# Design review: a minibinder for the *Slackia piriformis* DNA alkylation repair protein

Target sequence (possibly one domain of the protein): MTPTQKFDSFNDEEAIRDIRKRLFSLQDLEYKEFHRKLLPTIDPDRIIGVRVPKVRALAKELRNTPESHAFFHALPHRYFEENNLHGFLIEHMNDFDEAAESLDALLPYIDNWATCDSISPKTFSKHPDKLLVKIDEWLSSDKAFTVRFAIGMLMKHFLDERFEKRFLDIVASVAHEG

Starting binder: SEEKEILELQFKFLWIIIKFLPSPDTSEIKKKLDKLIKAVSKLGEDDDDDDDDKKILKVIRKKLRRVRSQIISKVS

A model of the two together, with the target as the first chain:
């Protein structure tokens, strides 16, 4: 490991802790209790209680910062809101391949419908052919929330003028298997 | 007609998601239902459509509106 990489590791750990501290500074305990009931399969200790618009605002502030770069490499994250923040940072990526590769890294750690359904990268609508290739790859995953994400992308981007009958067959097949 | 068949398949797609992949956040589903309702309404404005086609479109639109009104969001 070079000296530069070692310096980046120290800065990375501090940035990761600071981002977590910022999430806790936005904690709303009444919201935590409400939201926890919607997420019964997540350990309550992994939920901070940050309202979605505040997590999205933090993502916007952190975009293109060295802190966000460090946070991006800190997978797996401890907290539900950290996974949400990670997904919202991906939403801001302008390059399709970068967003898709970042989702490939994040999706295996998604353990709930709320994080899965909330992530909608802005670049995807500009690249429907590339997106469809990725959707087919994600549908082949053995991870339920990766498959759910793929179906969400079909609904969002391929239900209108790009709709094909085979997309109905895909969703029907997933519903049958659970 | 082919357009009517596509609209029915699109509704079936959404219906499967609503039933088997439910989400307390209904905003995206409502957005897609609104788009389909608009498409059905526009297709019904064609004066060249026969009376049987207009009856089918009216039934589809009524189903879409009923499903749209029955969806309840549990997330603010």
């Amino acid at each position: 490991m070079t000296p530069t990489q070692k310096f980046d590791s120290f800065n990375d750990e501090e940035a990761i802790r600071d981002i977590r501290k910022r999430l806790f500074s936005l904690q709303d305990l009444e919201y935590k209790e409400f939201h926890r009931k919607l997420l019964p399969t997540i350990d309550p200790d992994r939920i901070i209680g940050v309202r979605v618009p505040k997590v999205r605002a933090l993502a916007k502030e952190l975009r293109n910062t060295p802190e966000s770069h460090a946070f991006f490499h800190a997978l797996p994250h401890r907290y539900f809101e950290e996974n949400n923040l990670h997904g919202f940072l991906i939403e801001h990526m302008n390059d399709f391949d970068e967003a898709a590769e970042s989702l490939d890294a994040l999706l295996p750690y998604i353990d709930n419908w709320a994080t899965c359904d909330s992530i909608s990268p802005k670049t995807f609508s500009k690249h429907p052919d590339k997106l469809l290739v990725k959707i087919d790859e994600w549908l082949s995953s053995d991870k339920a929330f990766t498959v759910r994400f793929a179906i969400g992308m079909l609904m969002k981007h391929f239900l209108d003028e790009r709709f094909e009958k085979r997309f109905l067959d895909i969703v029907a097949s997933v519903a049958h298997e659970g | 007609s082919e357009e009517k068949e596509i609209l029915e398949l699109q509704f079936k797609f959404l219906w499967i998601i609503i039933k088997f992949l439910p989400s307390p956040d209904t905003s995206e589903i409502k957005k897609k239902l609104d788009k389909l309702i608009k498409a059905v309404s526009k297709l019904g404005e064609d004066d060249d459509d026969d009376d049987d086609d207009k009856k089918i479109l009216k039934v589809i639109r009524k189903k879409l509106r009923r499903v749209r009104s029955q969806i309840i969001s549990k997330v603010s």

All structures and binding changes here are computed, and none has been checked by experiment.

## 1. Leu64Met

Leu64, in the binder's third helix, makes no steady contact with the target. Leu64Met likely makes the binder tighter than the starting design, and this candidate becomes the template, the basis for further mutations. Met64 reaches target Leu159, probably because its longer, flexible side chain spans a gap that leucine cannot.

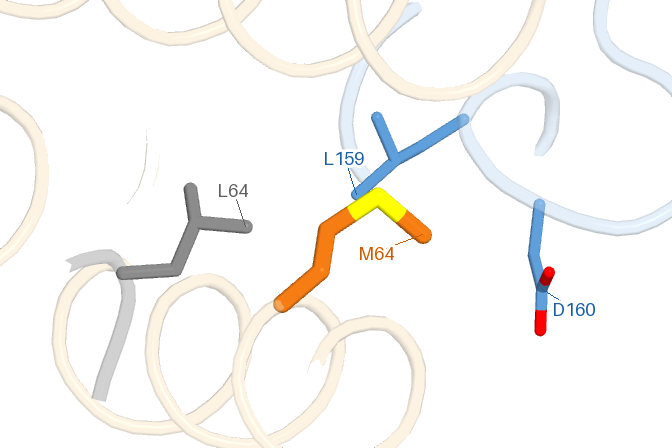
Leu64Met beside target Leu159 and Asp160, with the old binder overlaid on the new pose, the old side chain gray, the new one orange and target residues blue. In every panel, a dashed line is a polar contact in that particular model; only those that persist from model to model count as bonds in the text.

## 2. Lys12Leu

Binder Lys12, in the first helix, rests against target Leu168. Once Lys12Leu is introduced, the binder is predicted to bind much more loosely, so the template stays. Leu12 still touches target Leu168, but the pose shifts, breaking the binder's Arg61 salt bridge to target Asp160 and its Met64 contact with target Leu159. Extra hydrophobic surface here may encourage a poorer docking arrangement.

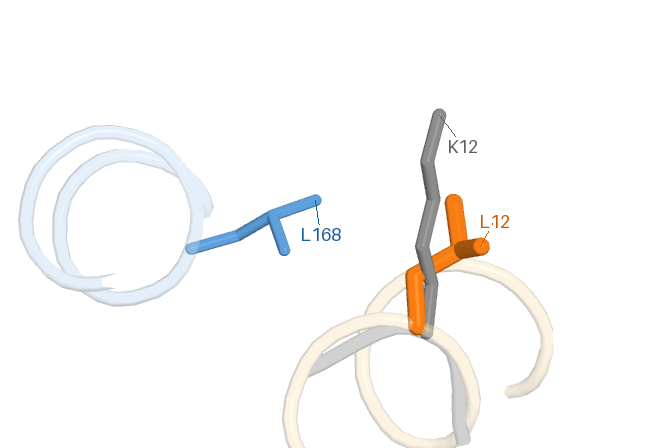
Lys12Leu beside target Leu168.

## 3. Ile17Leu, Ser23Lys, Arg65Met, Ile72Val

Binder Ile17 meets target Ile151, Met155 and Val171, and loop residue Ser23 touches target Trp113. In the third helix, Arg65 forms a salt bridge with target Asp160, and Ile72 contacts target Lys156. The set is predicted to be strongly affinity-reducing and is dropped. No reliable pose emerges. Methionine cannot keep the salt bridge, and leucine may fit poorly at 17, but neither effect is isolated.

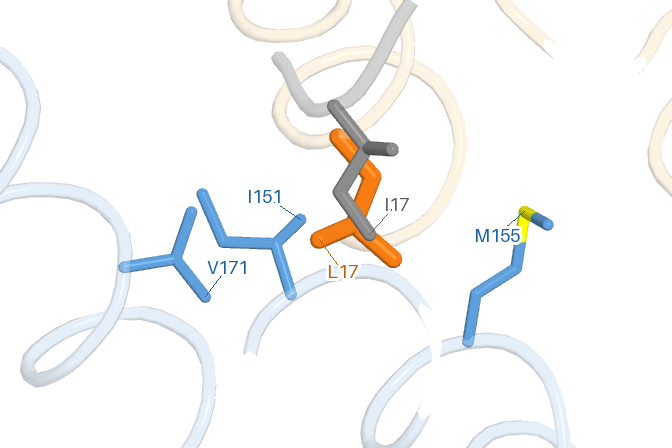
Ile17Leu with target Ile151, Met155 and Val171.

## 4. Leu9Glu, Phe20Val

In the binder's first helix, Leu9 lies against target Phe163, Lys165 and Leu168, while Phe20 touches target Ala175. Given both mutations, the candidate is expected to surpass the template in binding, and it takes over that role. Both positions keep their partners. Glutamate may complement the charge of target Lys165, although no salt bridge appears, and valine may fit more easily than a ring. Either could be responsible.

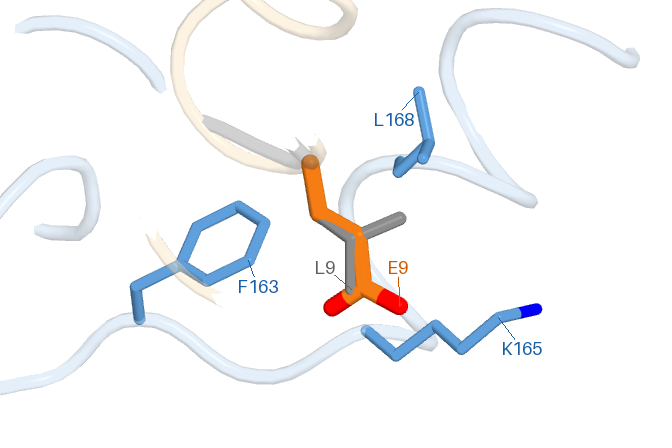
Leu9Glu with target Phe163, Lys165 and Leu168.

## 5. Ile16Tyr, Asp46Lys

Binder Ile16 contacts target Val171 and Ala172, whereas loop residue Asp46 has no steady partner. With these mutations, the modelled binder holds the target about as firmly, and the template is retained. Lys46 also finds no partner. Tyr16 additionally reaches target Leu168 and Ala175, but binder Ile17 loses target Ile151, and the backbone hydrogen bond between binder Leu21 and target Arg148 disappears. Gains and losses seem to cancel.

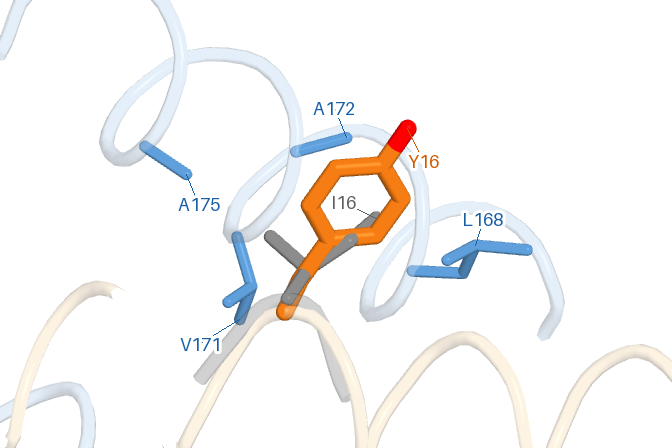
Ile16Tyr with target Leu168, Val171, Ala172 and Ala175.

## 6. Phe13His

Binder Phe13 nestles among target Leu154, Met155, Leu159, Phe163, Phe167, Leu168 and Val171. Phe13His likely makes the binder far looser than the template and is discarded. The model cannot place this candidate with confidence. Histidine is smaller and polar, so it probably underfills this hydrophobic pocket and sheds water without gaining hydrogen bonds in return.

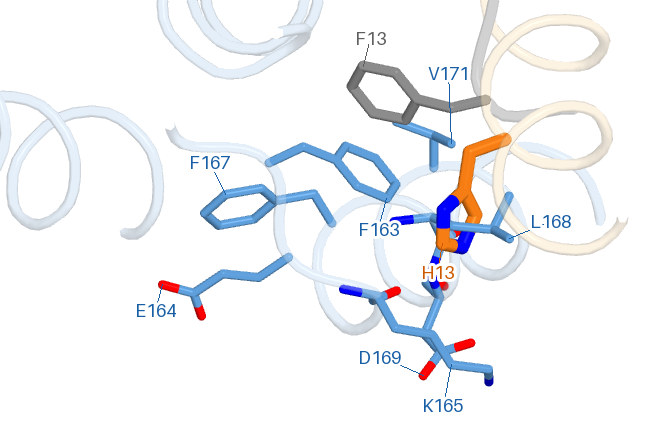
Phe13His, overlaid on the template's pose, near target Phe163, Phe167, Leu168 and Val171.

## 7. Glu9His, Lys12Gln, Leu21Ile, Pro22Leu

Binder Glu9 touches target Phe163, Lys165 and Leu168, the last shared with binder Lys12. Binder Leu21 contacts target Arg148 and Ile151, and both it and Pro22 make backbone hydrogen bonds with that arginine. Once these mutations are made, predicted binding is much looser, and the template stands. No dependable pose remains. Disturbing both ends of the helix's binding face may be too much, but the individual effects are unknown.

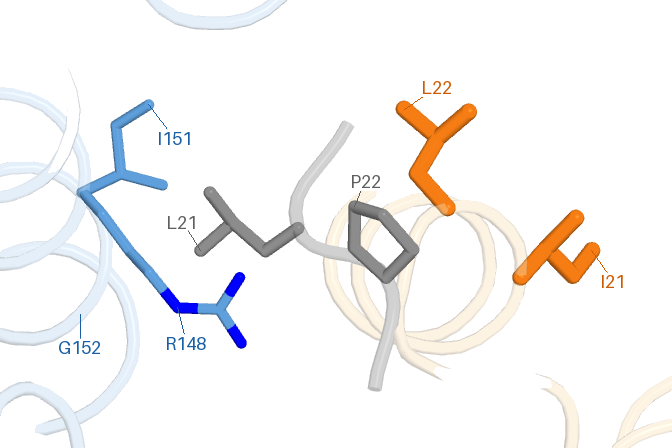
Leu21Ile and Pro22Leu, overlaid on the template's pose, near target Arg148, Ile151 and Gly152.

## 8. Ile16Tyr

Binder Ile16, next to target Val171 and Ala172, now changes alone. The mutation is predicted to be roughly affinity-neutral and is not kept. Tyrosine adds target Leu168, and binder Val20 gains target Ile151 and Val174. However, binder Ile17, Leu21 and Arg61 lose links to target Ile151, Arg148 and Asp160, respectively. The ring apparently redistributes contacts without net benefit, and Asp46Lys probably mattered little in candidate 5.

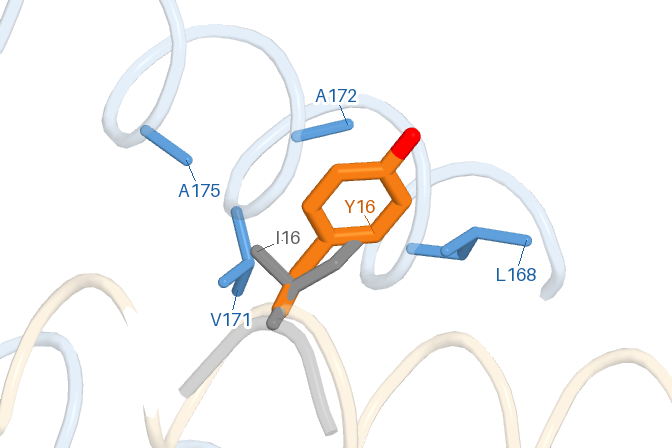
Ile16Tyr with target Leu168, Val171, Ala172 and Ala175.

## 9. Gln10Asp, Arg68Lys

Binder Gln10 hydrogen-bonds to the backbone of target Leu159 and Asp160 and touches target Phe163. Binder Arg68 lies along target Met155, Lys156 and Leu159, bonding to the Lys156 backbone. Given this pair, the candidate is expected to fall far short of the template in binding, and is set aside. It yields no trustworthy pose. Aspartate lacks glutamine's hydrogen-bond donor and brings negative charge toward target Asp160, a plausible cause, though Arg68Lys may contribute.

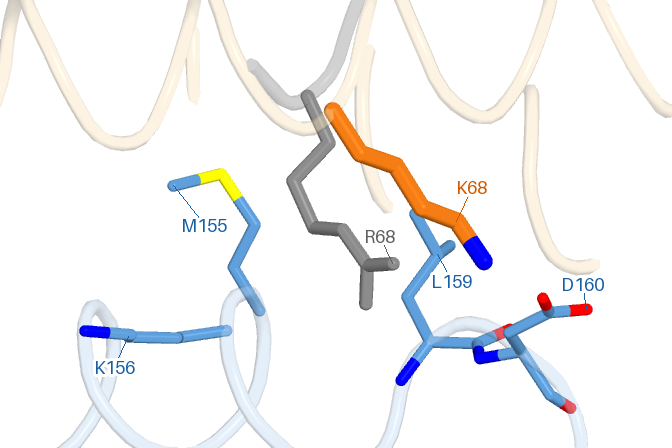
Arg68Lys, overlaid on the template's pose, with target Met155, Lys156, Leu159 and Asp160.

## 10. Ile6Met, Ile16Lys, Arg65His, Ile72Glu

Binder Ile6 grazes target Phe163, and Ile16 contacts target Val171 and Ala172. Binder Arg65 pairs with target Asp160, and Ile72 touches target Lys156. With these mutations, the binder is computed to hold the target far less firmly, leaving the template unchanged. Met6 settles against target Phe163, but His65 offers only a hydrogen bond in place of the salt bridge, and Gln10 loses its bond to the target's Asp160 backbone. Lys16 and Glu72 put charges beside hydrophobic target residues, including Val171 and Met155 respectively. Any of these changes could be costly.

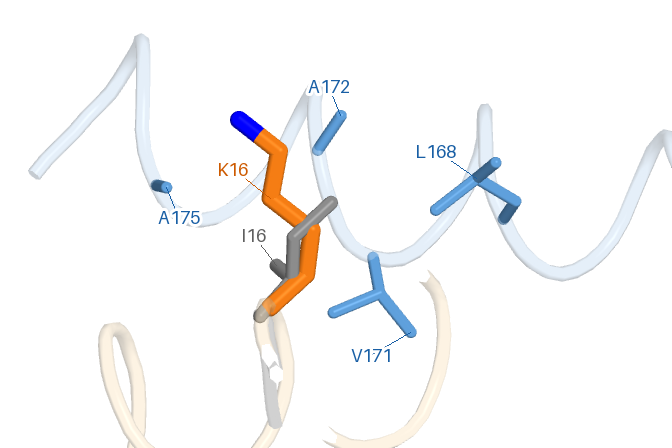
Ile16Lys with target Leu168, Val171, Ala172 and Ala175.

## 11. Phe13Leu, Ile17Arg, Leu21Phe, Ile72Leu

Binder Phe13 fills the hydrophobic pocket, and Ile17 adjoins it at target Ile151, Met155 and Val171. Binder Leu21 meets target Arg148 and Ile151, while Ile72 touches target Lys156. These mutations likely make the binder far looser and are not carried forward. No convincing pose is found. Shrinking the pocket residue and placing a charge beside it are plausible causes, though they are not tested separately.

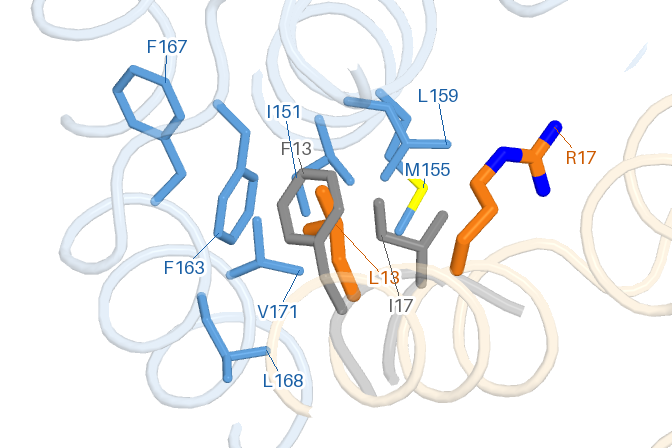
Phe13Leu and Ile17Arg with target Ile151, Met155, Leu159, Phe163, Phe167, Leu168 and Val171.

## 12. Pro22Asn, Ser23Asn, Arg68Gln, Val75Met

In the binder's loop, Pro22 makes a backbone hydrogen bond with target Arg148, and Ser23 touches target Trp113. Binder Arg68 contacts target Met155, Lys156 and Leu159, while Val75 meets target Trp113, Asp117 and Ser118. Once these mutations are introduced, the binder is predicted to bind more tightly, making this candidate the template.

Asn22 has no steady partner, but Asn23 hydrogen-bonds to target Asp117. Gln68 bonds to the backbone of target Met155 and Lys156, and Met75 lies against target Asp117 and Lys156. The amides may suit these polar groups better, although no single mutation can be credited.

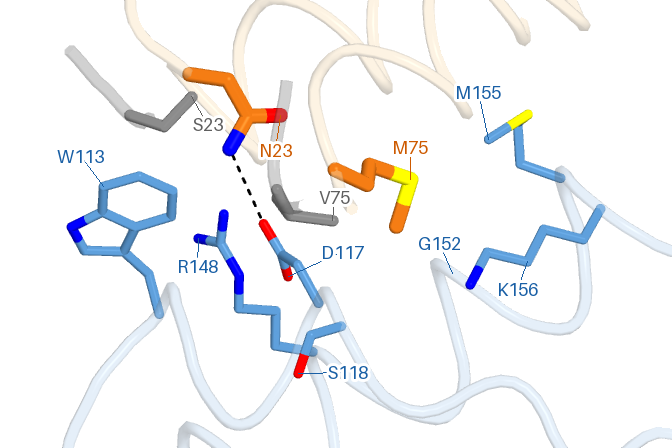
Val75Met and Ser23Asn near target Trp113, Asp117, Ser118, Arg148 and Lys156.

## 13. Gln10Glu, Leu21Phe, Met64Phe, Ile71Ser

Binder Gln10 bonds to the backbone of target Leu159 and Asp160, residues that binder Met64 also touches. Binder Leu21 contacts target Arg148, and Ile71 meets target Met155. The combination is predicted to be strongly affinity-reducing and is dropped. Its pose cannot be established. Glutamate, like aspartate earlier, removes the donor at 10, but the bulky rings or the small, polar serine could also be responsible.

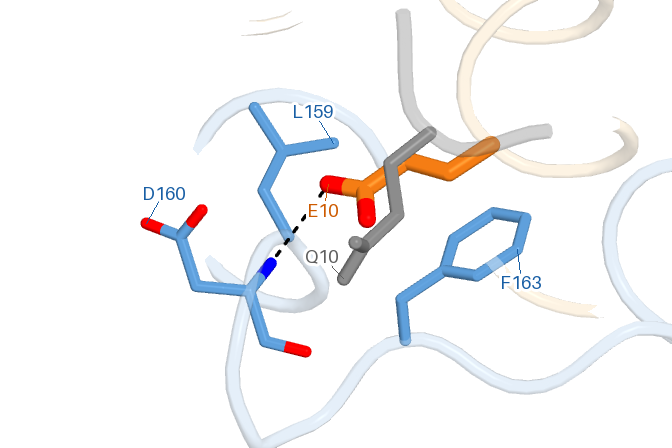
Gln10Glu with target Leu159, Asp160 and Phe163.

## 14. Ile17Val

Binder Ile17 sits against target Ile151, Met155 and Val171. Given Ile17Val, the candidate is expected to bind far more weakly than the template, which remains in place. Valine loses target Met155 and the pose shifts, separating binder Arg61 from target Asp160 and binder Met64 from target Leu159. Together with the leucine and arginine candidates, this suggests that isoleucine's particular length and branching matter.

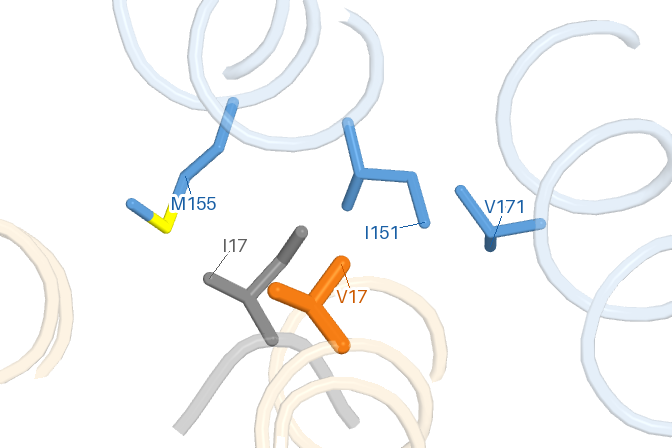
Ile17Val with target Ile151, Met155 and Val171.

## 15. Asp51Glu

Binder Asp51, in the third helix, has no steady target contact. With Asp51Glu, the modelled binder holds the target much less firmly, so the template is kept. Glu51 has no partner either, yet the pose shifts: binder Phe13 loses target Met155, and binder Asn23 loses its bond to target Asp117. The contacts do not explain why such a remote mutation has this effect.

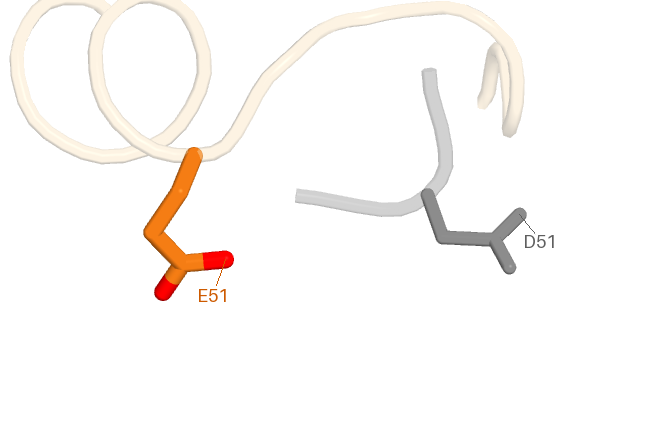
Asp51Glu, with the old binder overlaid on the new pose and no target residue near enough to draw.

## What the predictions favor

Candidate 12 is the best design, with a confidently modelled interface and predicted binding far stronger than the start's. It carries Leu9Glu, Phe20Val, Pro22Asn, Ser23Asn, Leu64Met, Arg68Gln and Val75Met.

Final binder: SEEKEILEEQFKFLWIIIKVLNNPDTSEIKKKLDKLIKAVSKLGEDDDDDDDDKKILKVIRKKMRRVQSQIISKMS

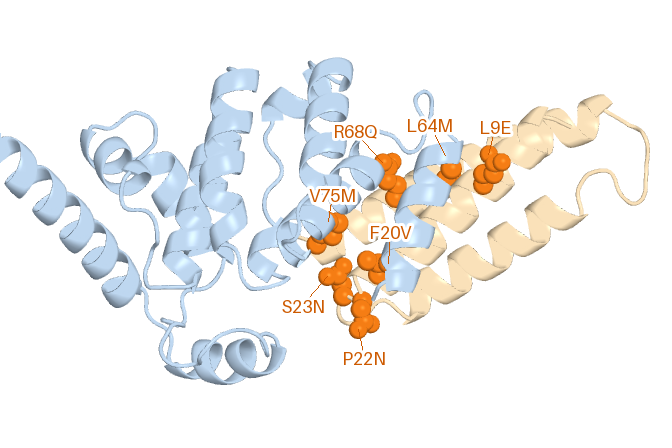
The final complex, with the target pale blue, the binder pale orange and side chains that differ from the start as orange spheres.

The predictions favor a closely fitted hydrophobic center on the binder's first helix. Phe13 fills the pocket between target Leu154 and Val171, Ile17 reaches target Ile151 and Met155, and Leu14 covers target Met155 and Leu159. On the third helix, flexible Met64 adds contact with target Leu159. Position 16 tolerates tyrosine without benefit.

Around this center, the preferred side chains are polar: binder Gln10 and Gln68 for the target's backbone, Asn23 for target Asp117, and Arg61 and Arg65 for target Asp160. The evidence for these comes from modelled contacts and combined mutations, so their individual value is uncertain.

The predictions argue against histidine at binder position 13, valine at 17, leucine at 12 and, without a clear reason, glutamate at 51. Less directly, they discourage acids at 10, charges at 16, 17 or 72, and giving up Arg65's salt bridge.